The starting design was an antibody Fv set against a largely helical face of a DUF721 domain-containing protein from Candidatus Marinimicrobia.

Target: MMKSIKGPLTALLTRLTGPRALIEHEAFHKWREVVGEKIAAVTEPEKIVSGVLYVRVRDHVWRNELMMMSGELVERYRSLMGETVVKKIKFI

Starting design: VH: EVQLVESGGGLVQPGGSLRLSCAASGFSLTNVDMSWVRQAPGKGLEWVASISLILGTIDYADSVKGRFTISADTSKNTAYLQMNSLRAEDTAVYYCARIRPFTNVFLLWGQGTLVTVSS VL: DIQMTQSPSSLSASVGDRVTITCRASQDILFYLAWYQQKPGKAPKLLIYSAKFLQSGVPSRFSGSGSGTDFTLTISSLQPEDFATYYCQQDKKFPLTFGQGTKVEIK

In silico complex, binder last:
Amino acid sequence: MMKSIKGPLTALLTRLTGPRALIEHEAFHKWREVVGEKIAAVTEPEKIVSGVLYVRVRDHVWRNELMMMSGELVERYRSLMGETVVKKIKFI
Amino acid sequence: EVQLVESGGGLVQPGGSLRLSCAASGFSLTNVDMSWVRQAPGKGLEWVASISLILGTIDYADSVKGRFTISADTSKNTAYLQMNSLRAEDTAVYYCARIRPFTNVFLLWGQGTLVTVSS
Amino acid sequence: DIQMTQSPSSLSASVGDRVTITCRASQDILFYLAWYQQKPGKAPKLLIYSAKFLQSGVPSRFSGSGSGTDFTLTISSLQPEDFATYYCQQDKKFPLTFGQGTKVEIK
Repeated sequence: MMKSIKGPLTALLTRLTGPRALIEHEAFHKWREVVGEKIAAVTEPEKIVSGVLYVRVRDHVWRNELMMMSGELVERYRSLMGETVVKKIKFI
Repeated sequence: EVQLVESGGGLVQPGGSLRLSCAASGFSLTNVDMSWVRQAPGKGLEWVASISLILGTIDYADSVKGRFTISADTSKNTAYLQMNSLRAEDTAVYYCARIRPFTNVFLLWGQGTLVTVSS
Repeated sequence: DIQMTQSPSSLSASVGDRVTITCRASQDILFYLAWYQQKPGKAPKLLIYSAKFLQSGVPSRFSGSGSGTDFTLTISSLQPEDFATYYCQQDKKFPLTFGQGTKVEIK
């Protein structure tokens, strides 16, 4: 009988990487919800390191506009997660 | 100067058709999302339709689906609203709007054009 | 559909007063809320986007707050040019919807 691994996986991630890494993992996967469909369609989150979320932009024409929005997007993360998990967003 | 100018409004009988134009100047419609929003006399704002040139998608309010068609011609830097099977409740000032990049927020509005549907 | 309910429908205030307008969404819209000002005979003008960010060129006496379902537009010191109707709008999902508007009258 297969049991759900959600709880055991969460506990394992917490033991191996700490509660901070688990929260950062959640932040990474909330990209589409935070930024909406339009930004998500032209971007791909790549990694998060020490509160900095690195995001690849598929079309260079949008990079500058997205950089100007980054403060707003960080605030959206704060509103959604209640913490300063994502401190900065860098578009690469 | 950056602006939007609507045209094509007027008086039309129920069941008739009109085509509204929204000429953009000071910026290119390439990769710009555009919308139409209407306001019946003395009433509030109602979203009508949006076209996303970023996503290649179109959305309509239920009240106009099947009767109205939004489009854009980037070579003429103009957005359009084709309105068919017009009804009295379509009477309104029609605004075109440039959508704030990556949002559905109406950043820049034209002056509006009045459409009156009456016998 | 997400219904947006503004209150009050209208208000009268004196120059210099603090004015507060509220907007409630029928569903959680996170931070996907904008505020517009419309003067008689004119097109609407964007004031606030993403619930709390001031649009370029908008006076700092305007501010927005809230998240989720309850949102507030505040004018800290009402000026004669602030006589207008104010609309909230959710931009989370289609159909895009507006509040019914709040008319601000300056005596």

Numbering runs sequentially along each chain. Antibody residues carry VH or VL, and unmarked residues are the target's. All structures and outcomes here were computed, and none was measured.

VH Phe102, in CDR-H3, sat among Lys38, Ile39, Val42, Trp62, Glu65, Leu66 and Met69. VH Asp33 and VH Arg100 formed salt bridges with Lys38 and Glu72, respectively. CDR-L1 lay near Glu33 and Val34, and CDR-L2 along Glu72, Glu75 and Arg76. Each round was compared with the parent sequence, the best design up to then.

## Round 1

VL F31Q replaced a ring touching Val34 and Arg76, and VL F53Y altered one against Glu72 and Glu75. The pair was predicted to destabilize the complex. VL Gln31 hydrogen-bonded to Ser79 instead, and VL Tyr53 kept only Glu72, so lost packing may have outweighed the polar gain.

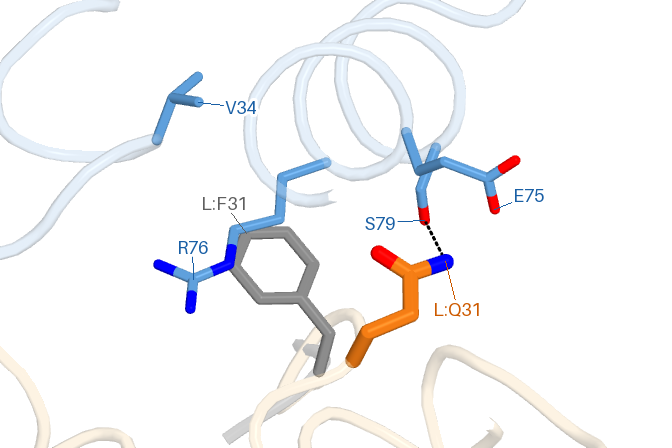
VL F31Q near Val34, Arg76 and Ser79, with the old side chain gray, the new one orange and target residues blue. Dashes in these pictures mark polar contacts in a single prediction; the text follows the consensus of the predictions, so the two can differ.

## Round 2

VH F102W enlarged the ring in the pocket around Ile39 and Trp62. VL Y32F removed a hydroxyl from a residue hydrogen-bonded to the backbone of Glu33, Val34 and Gly36. Together they were predicted to stabilize the complex, and both were carried forward. VH Trp102 added a hydrogen bond to Glu65, while VL Phe32 packed against Val35 and Gly36. Either could have helped.

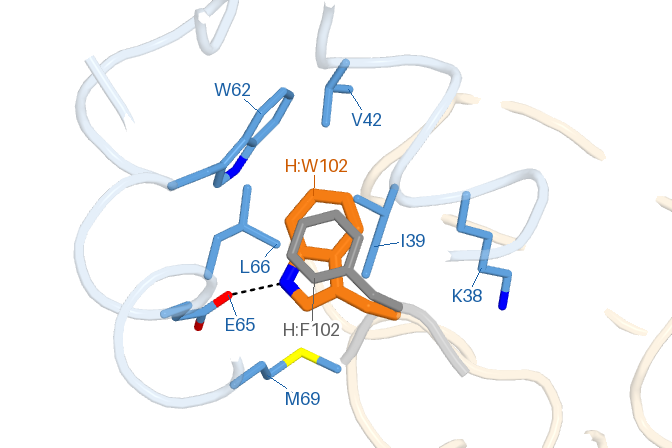
VH F102W among Ile39, Trp62, Glu65 and Leu66.

## Round 3

VH W102Y changed the pocket residue again, and VH N104G removed a side chain hydrogen-bonded to Lys38. Strong destabilization was predicted, with no reliable pose. A buried hydroxyl or a looser loop might explain it.

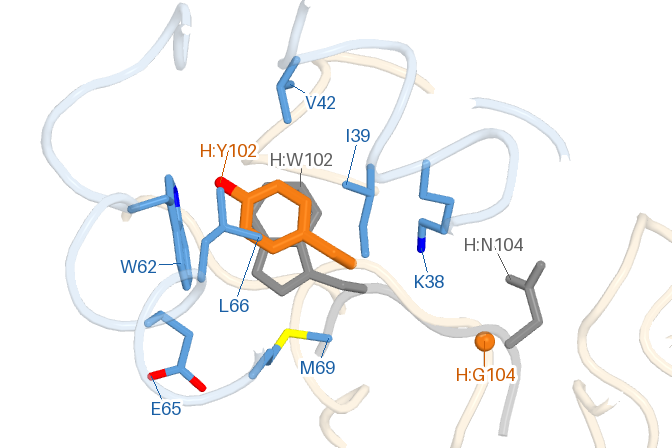
VH W102Y and VH N104G near Lys38, Ile39 and Trp62.

## Round 4

VH L55D put a charge where leucine touched Lys38 and Ala41, and VL K52Y replaced Glu75's salt-bridge partner. These swaps were predicted to destabilize the complex greatly. The model could not place the antibody confidently, perhaps because both nonpolar packing and a charge pair were given up.

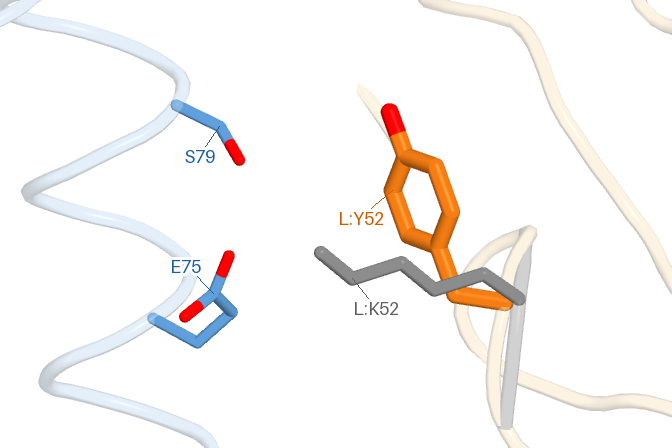
VL K52Y overlaid on the parent's pose, beside Glu75 and Ser79.

## Round 5

VH W102F reversed the pocket swap, giving up the indole bonded to Glu65, while VL K93R changed a residue without steady target contact. Predicted stability was about unchanged, and the parent sequence stayed. VH Phe102 touched the same pocket residues and VL Arg93 made no lasting contact, suggesting that the indole's hydrogen bond was dispensable.

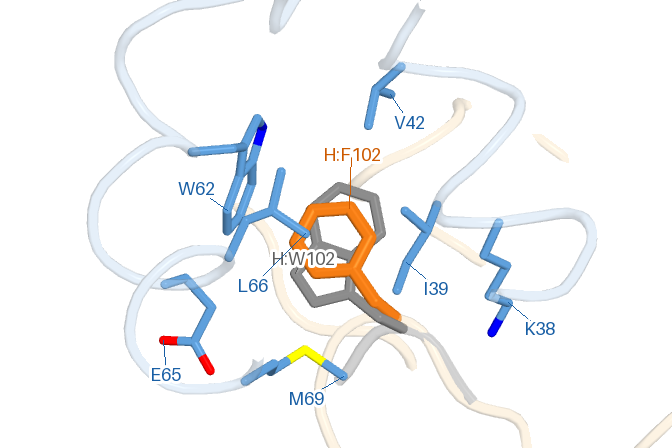
VH W102F among Ile39, Trp62, Glu65 and Met69.

## Round 6

VH N104E altered a hydrogen-bond partner of Lys38, and VL Y49E replaced a framework ring resting on Glu72. The prediction was a sharply destabilized complex. VH Glu104 formed a salt bridge with Lys38, but VL Glu49 lost contact and the VH Arg100 bridge to Glu72 disappeared. An acid near Glu72 plausibly disturbed that pairing.

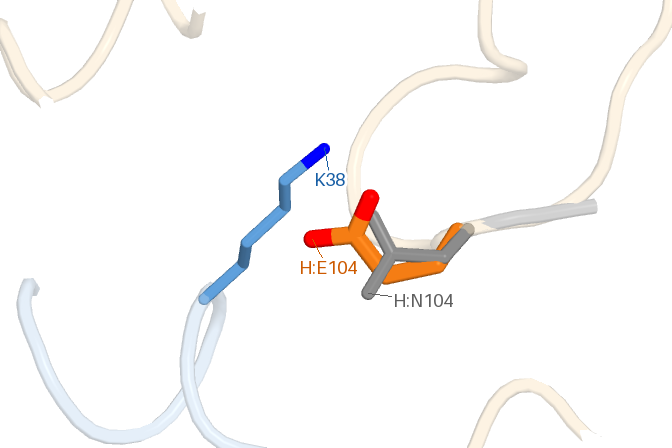
VH N104E beside Lys38.

## Round 7

VH P101N replaced a proline that no longer touched the target steadily, and VL F31L shrank the residue on Val34 and Arg76. This combination was predicted to stabilize the complex and became the parent sequence. VH Asn101 hydrogen-bonded to Glu65, and VL Leu31 lay against Arg76 and Leu80. A new polar partner and a shifted nonpolar contact may both have contributed.

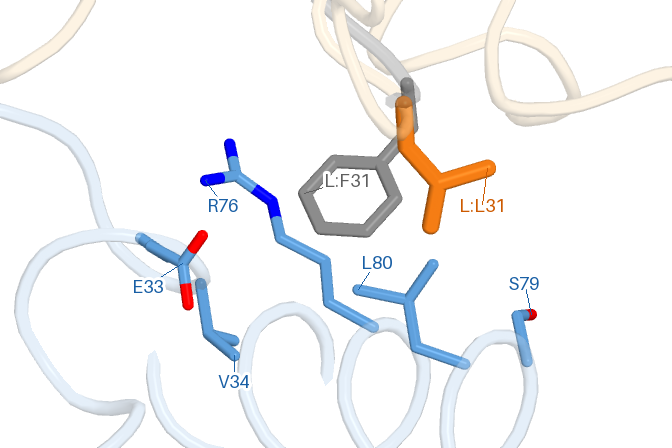
VL F31L near Val34, Arg76 and Leu80.

## Round 8

VH W102L removed the ring spanning the pocket, and VL L30Y enlarged a residue touching Glu33. The complex was predicted to be about as stable as before, so neither was kept. VH Leu102 reached only Ile39, Trp62 and Leu66, but VH Asn31 and VH Asn101 now touched Trp62. VL Tyr30 hydrogen-bonded to Glu33 and reached Leu80. Gains and losses possibly balanced.

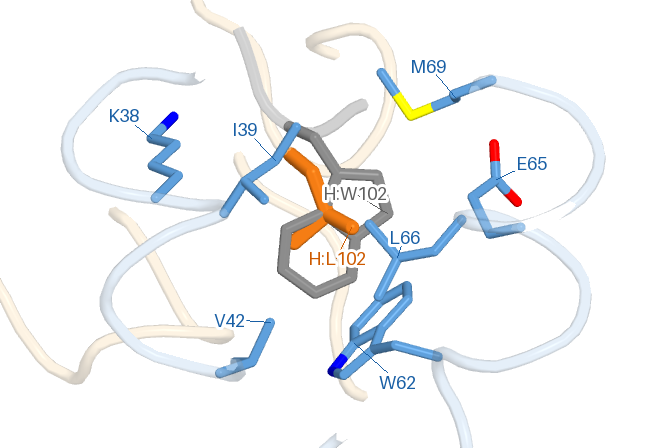
VH W102L among Ile39, Trp62 and Leu66.

## Round 9

VL S50R replaced a serine hydrogen-bonded to Arg76, and VL F53R a ring against Glu75. They were predicted to destabilize the complex severely, and no dependable pose emerged. Despite the nearby glutamates, two long cations may have crowded the site or repelled Arg76.

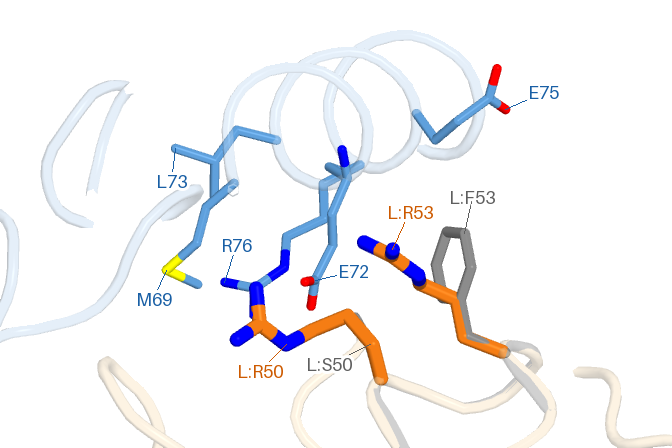
VL S50R and VL F53R overlaid on the parent's pose, near Glu72, Glu75 and Arg76.

## Round 10

VL L30S and VL L31S shortened two leucines, the first touching Glu33 and the second Arg76 and Leu80. Little change in stability was predicted, and the parent sequence stood. The serines only grazed the target, but VL Phe32, VL Ser50 and VL Lys52 gained packing that may have compensated.

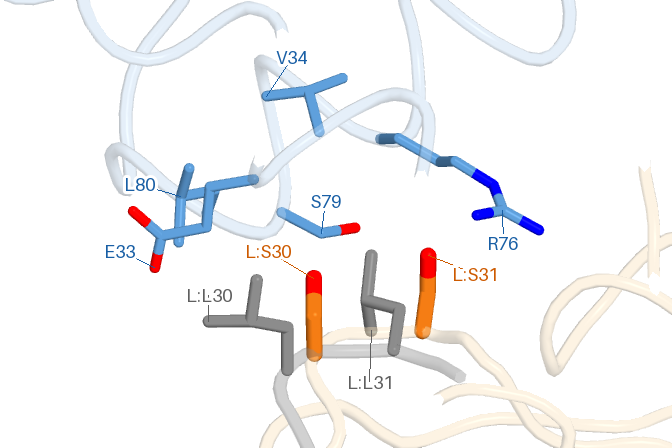
VL L30S and VL L31S near Glu33, Arg76 and Leu80.

## Round 11

VH W102L again replaced the pocket-spanning indole, this time with VL Q55Y, at a position lacking steady target contact. The swaps were predicted to stabilize the complex, and both were kept. VH Leu102 touched Ile39, Val42, Trp62 and Leu66, while VH Asn31 and VH Asn101 gained Trp62 and VH Leu55 gained Ala41. VL Tyr55 made no steady contact. Since the leucine was part of a neutral pair in round 8, the tyrosine may have helped indirectly, but the contacts do not show how.

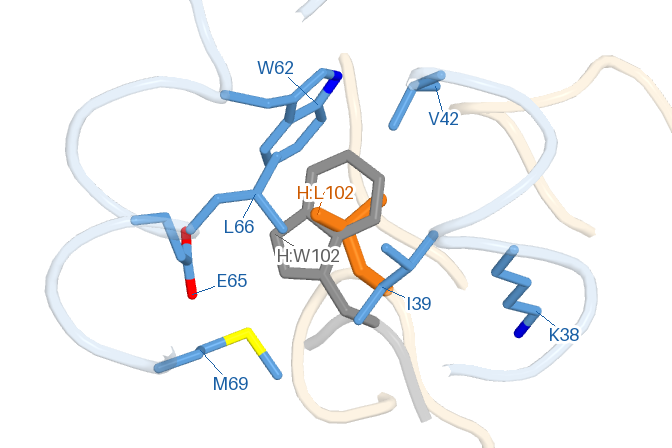
VH W102L among Ile39, Val42, Trp62 and Leu66.

## Round 12

VH T103R lengthened a residue whose backbone hydrogen-bonded to Lys38, and VL Y49F took the hydroxyl off the ring on Glu72. A large destabilization was predicted. VL Phe49 still touched Glu72, and VH Arg103 kept the backbone bond. The new arginine also bridged to Glu72 and sat near Arg76, while VH Arg100 lost its bridge. Competition and repulsion could have cost stability, as could the missing hydroxyl.

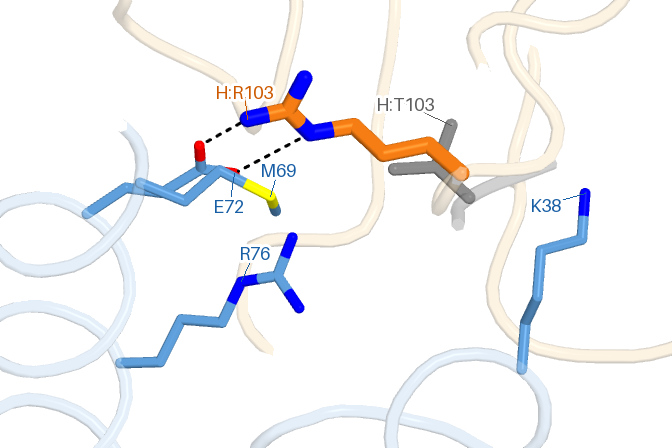
VH T103R near Lys38, Met69, Glu72 and Arg76.

## Round 13

VL Y49F, on Glu72, was now paired with VL S50H, replacing a serine hydrogen-bonded to Glu72 and Arg76. Again the complex was predicted to be much destabilized. VL His50 kept both hydrogen bonds, but VL Phe49 only brushed Glu72 and VH Leu102 lost Val42. Histidine's bulk or the absent hydroxyl may have shifted the fit.

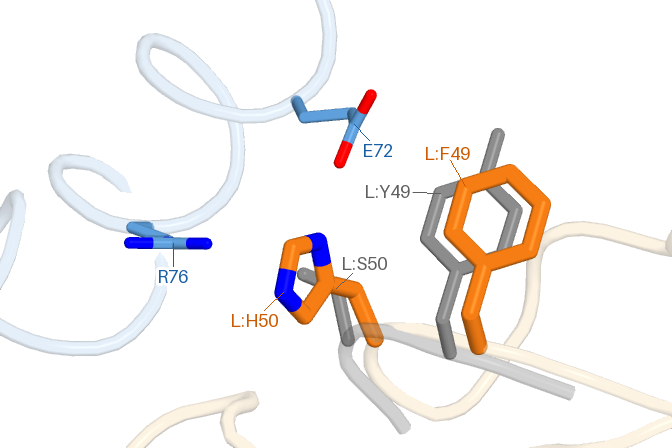
VL S50H and VL Y49F beside Glu72 and Arg76.

## Round 14

VH D33G removed the acid paired with Lys38, and VH T103I changed the residue whose backbone bonded to that lysine. The two were predicted to destabilize the complex heavily, leaving the pose uncertain. Losing the salt bridge is a plausible cause, though it was not tested alone.

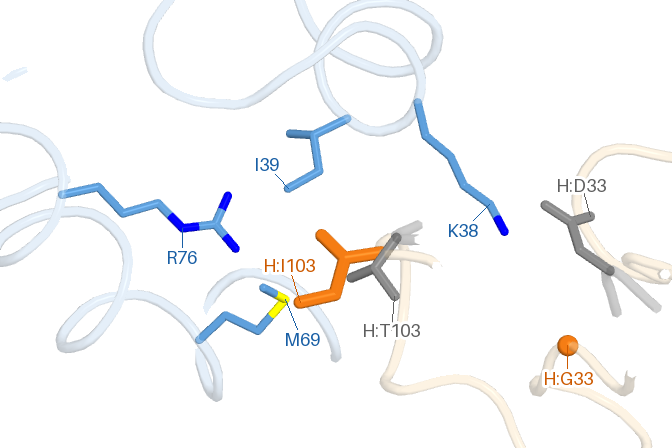
VH D33G and VH T103I near Lys38, Ile39 and Met69.

## Round 15

VL L30Y replaced a leucine now lying on Ser79 and Leu80, and VL Y49N removed the ring on Glu72. Destabilization was predicted. VL Tyr30 hydrogen-bonded to Glu33 as in neutral round 8, whereas VL Asn49 scarcely reached Glu72 and VL Ser50 lost its packing there. Suspicion therefore fell mainly on VL Y49N.

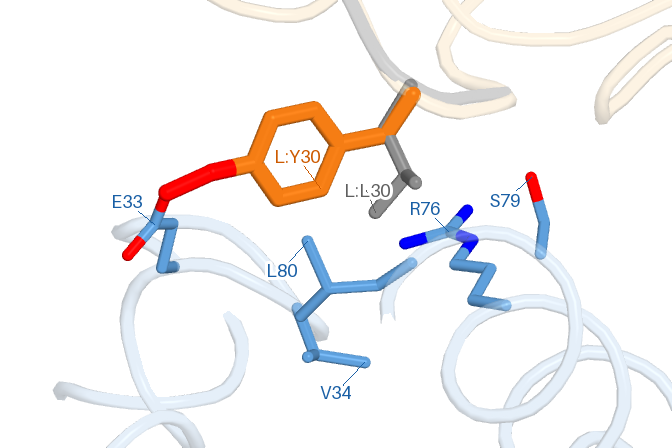
VL L30Y near Glu33, Ser79 and Leu80.

## Round 16

VH L102I moved the branch point of the side chain touching Ile39, Val42, Trp62 and Leu66. VL L30G removed the one on Ser79 and Leu80. The result was a marked predicted destabilization. VH Ile102 traded Val42 for Lys38, VH Asn101 left Trp62, and VL Gly30 hardly met Leu80. Branching next to the backbone may suit the pocket poorly, though glycine could also have loosened CDR-L1.

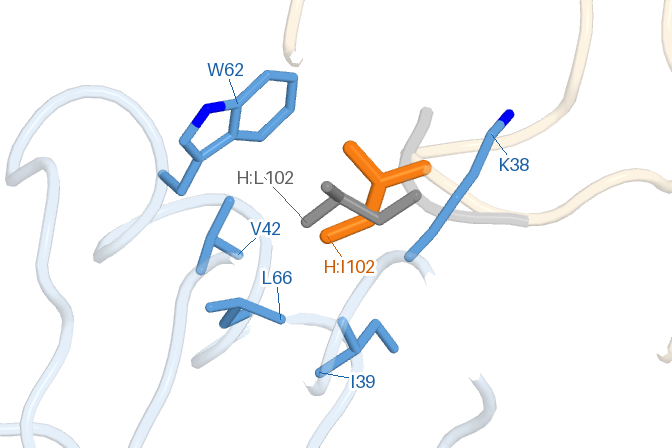
VH L102I among Lys38, Ile39, Val42 and Trp62.

## Round 17

VH L102T made the same pocket residue smaller and polar, while VL L30F enlarged the leucine on Ser79 and Leu80. This pair was predicted to destabilize the complex substantially. VL Phe30 touched Val34, Arg76 and Leu80. VH Thr102 reached Met69 but lost Val42 and Leu66, and neighboring contacts with Trp62 and Ala41 vanished. An underfilled pocket seems likely, even with new backbone hydrogen bonds to Lys38.

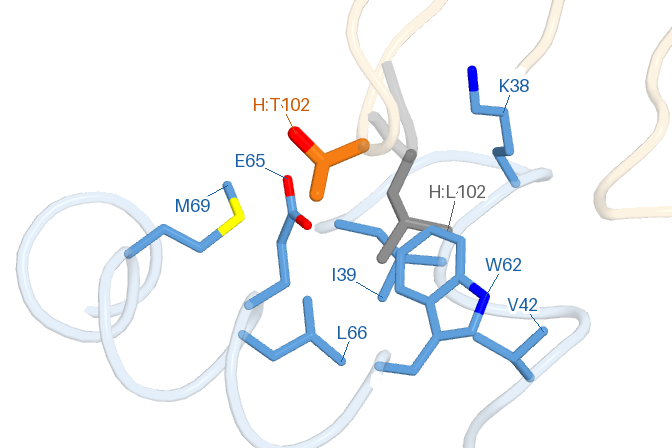
VH L102T among Ile39, Trp62 and Met69.

## What the target wants

The best design came from round 11 and differed from the start by VH P101N, VH F102L, VL F31L, VL Y32F and VL Q55Y. It was predicted to form a far more stable complex, with a confidently modelled interface.

Final design: VH: EVQLVESGGGLVQPGGSLRLSCAASGFSLTNVDMSWVRQAPGKGLEWVASISLILGTIDYADSVKGRFTISADTSKNTAYLQMNSLRAEDTAVYYCARIRNLTNVFLLWGQGTLVTVSS VL: DIQMTQSPSSLSASVGDRVTITCRASQDILLFLAWYQQKPGKAPKLLIYSAKFLYSGVPSRFSGSGSGTDFTLTISSLQPEDFATYYCQQDKKFPLTFGQGTKVEIK

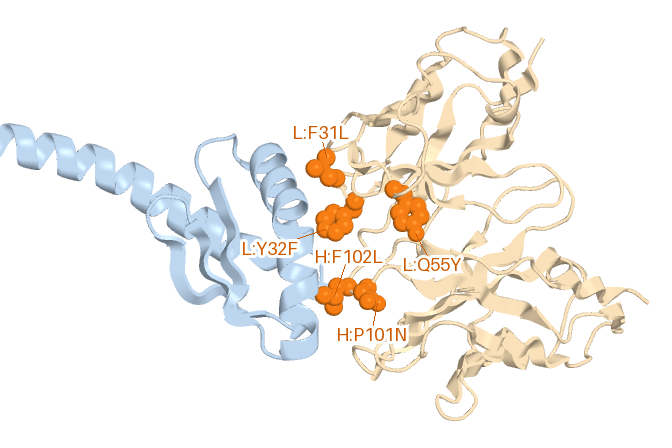
The whole final complex, with the target pale blue, the antibody pale orange and side chains that differ from the start as orange spheres.

Because swaps came in pairs, lessons about single positions remain inferences. The predictions favor leucine, phenylalanine or tryptophan at VH 102, filling the pocket of Ile39, Val42, Trp62 and Leu66, with VH Asn101 alongside at Glu65. They favor holding Lys38 with VH Asp33, VH Asn104 and the VH Thr103 backbone, and pairing Glu72 with VH Arg100.

On VL, the predictions favor Phe32 against the stretch from Val34 to Gly36, Tyr49 and a small Ser50 at Glu72, and Lys52 and Phe53 at Glu75. VL 30 and 31 appeared more forgiving, accepting two serines.

The predictions argue against tyrosine, isoleucine or threonine at VH 102, replacing VL Tyr49, removing established salt bridges, and adding charges around Glu72 and Arg76. Even a new salt bridge came with lower predicted stability when the existing one to Glu72 was lost.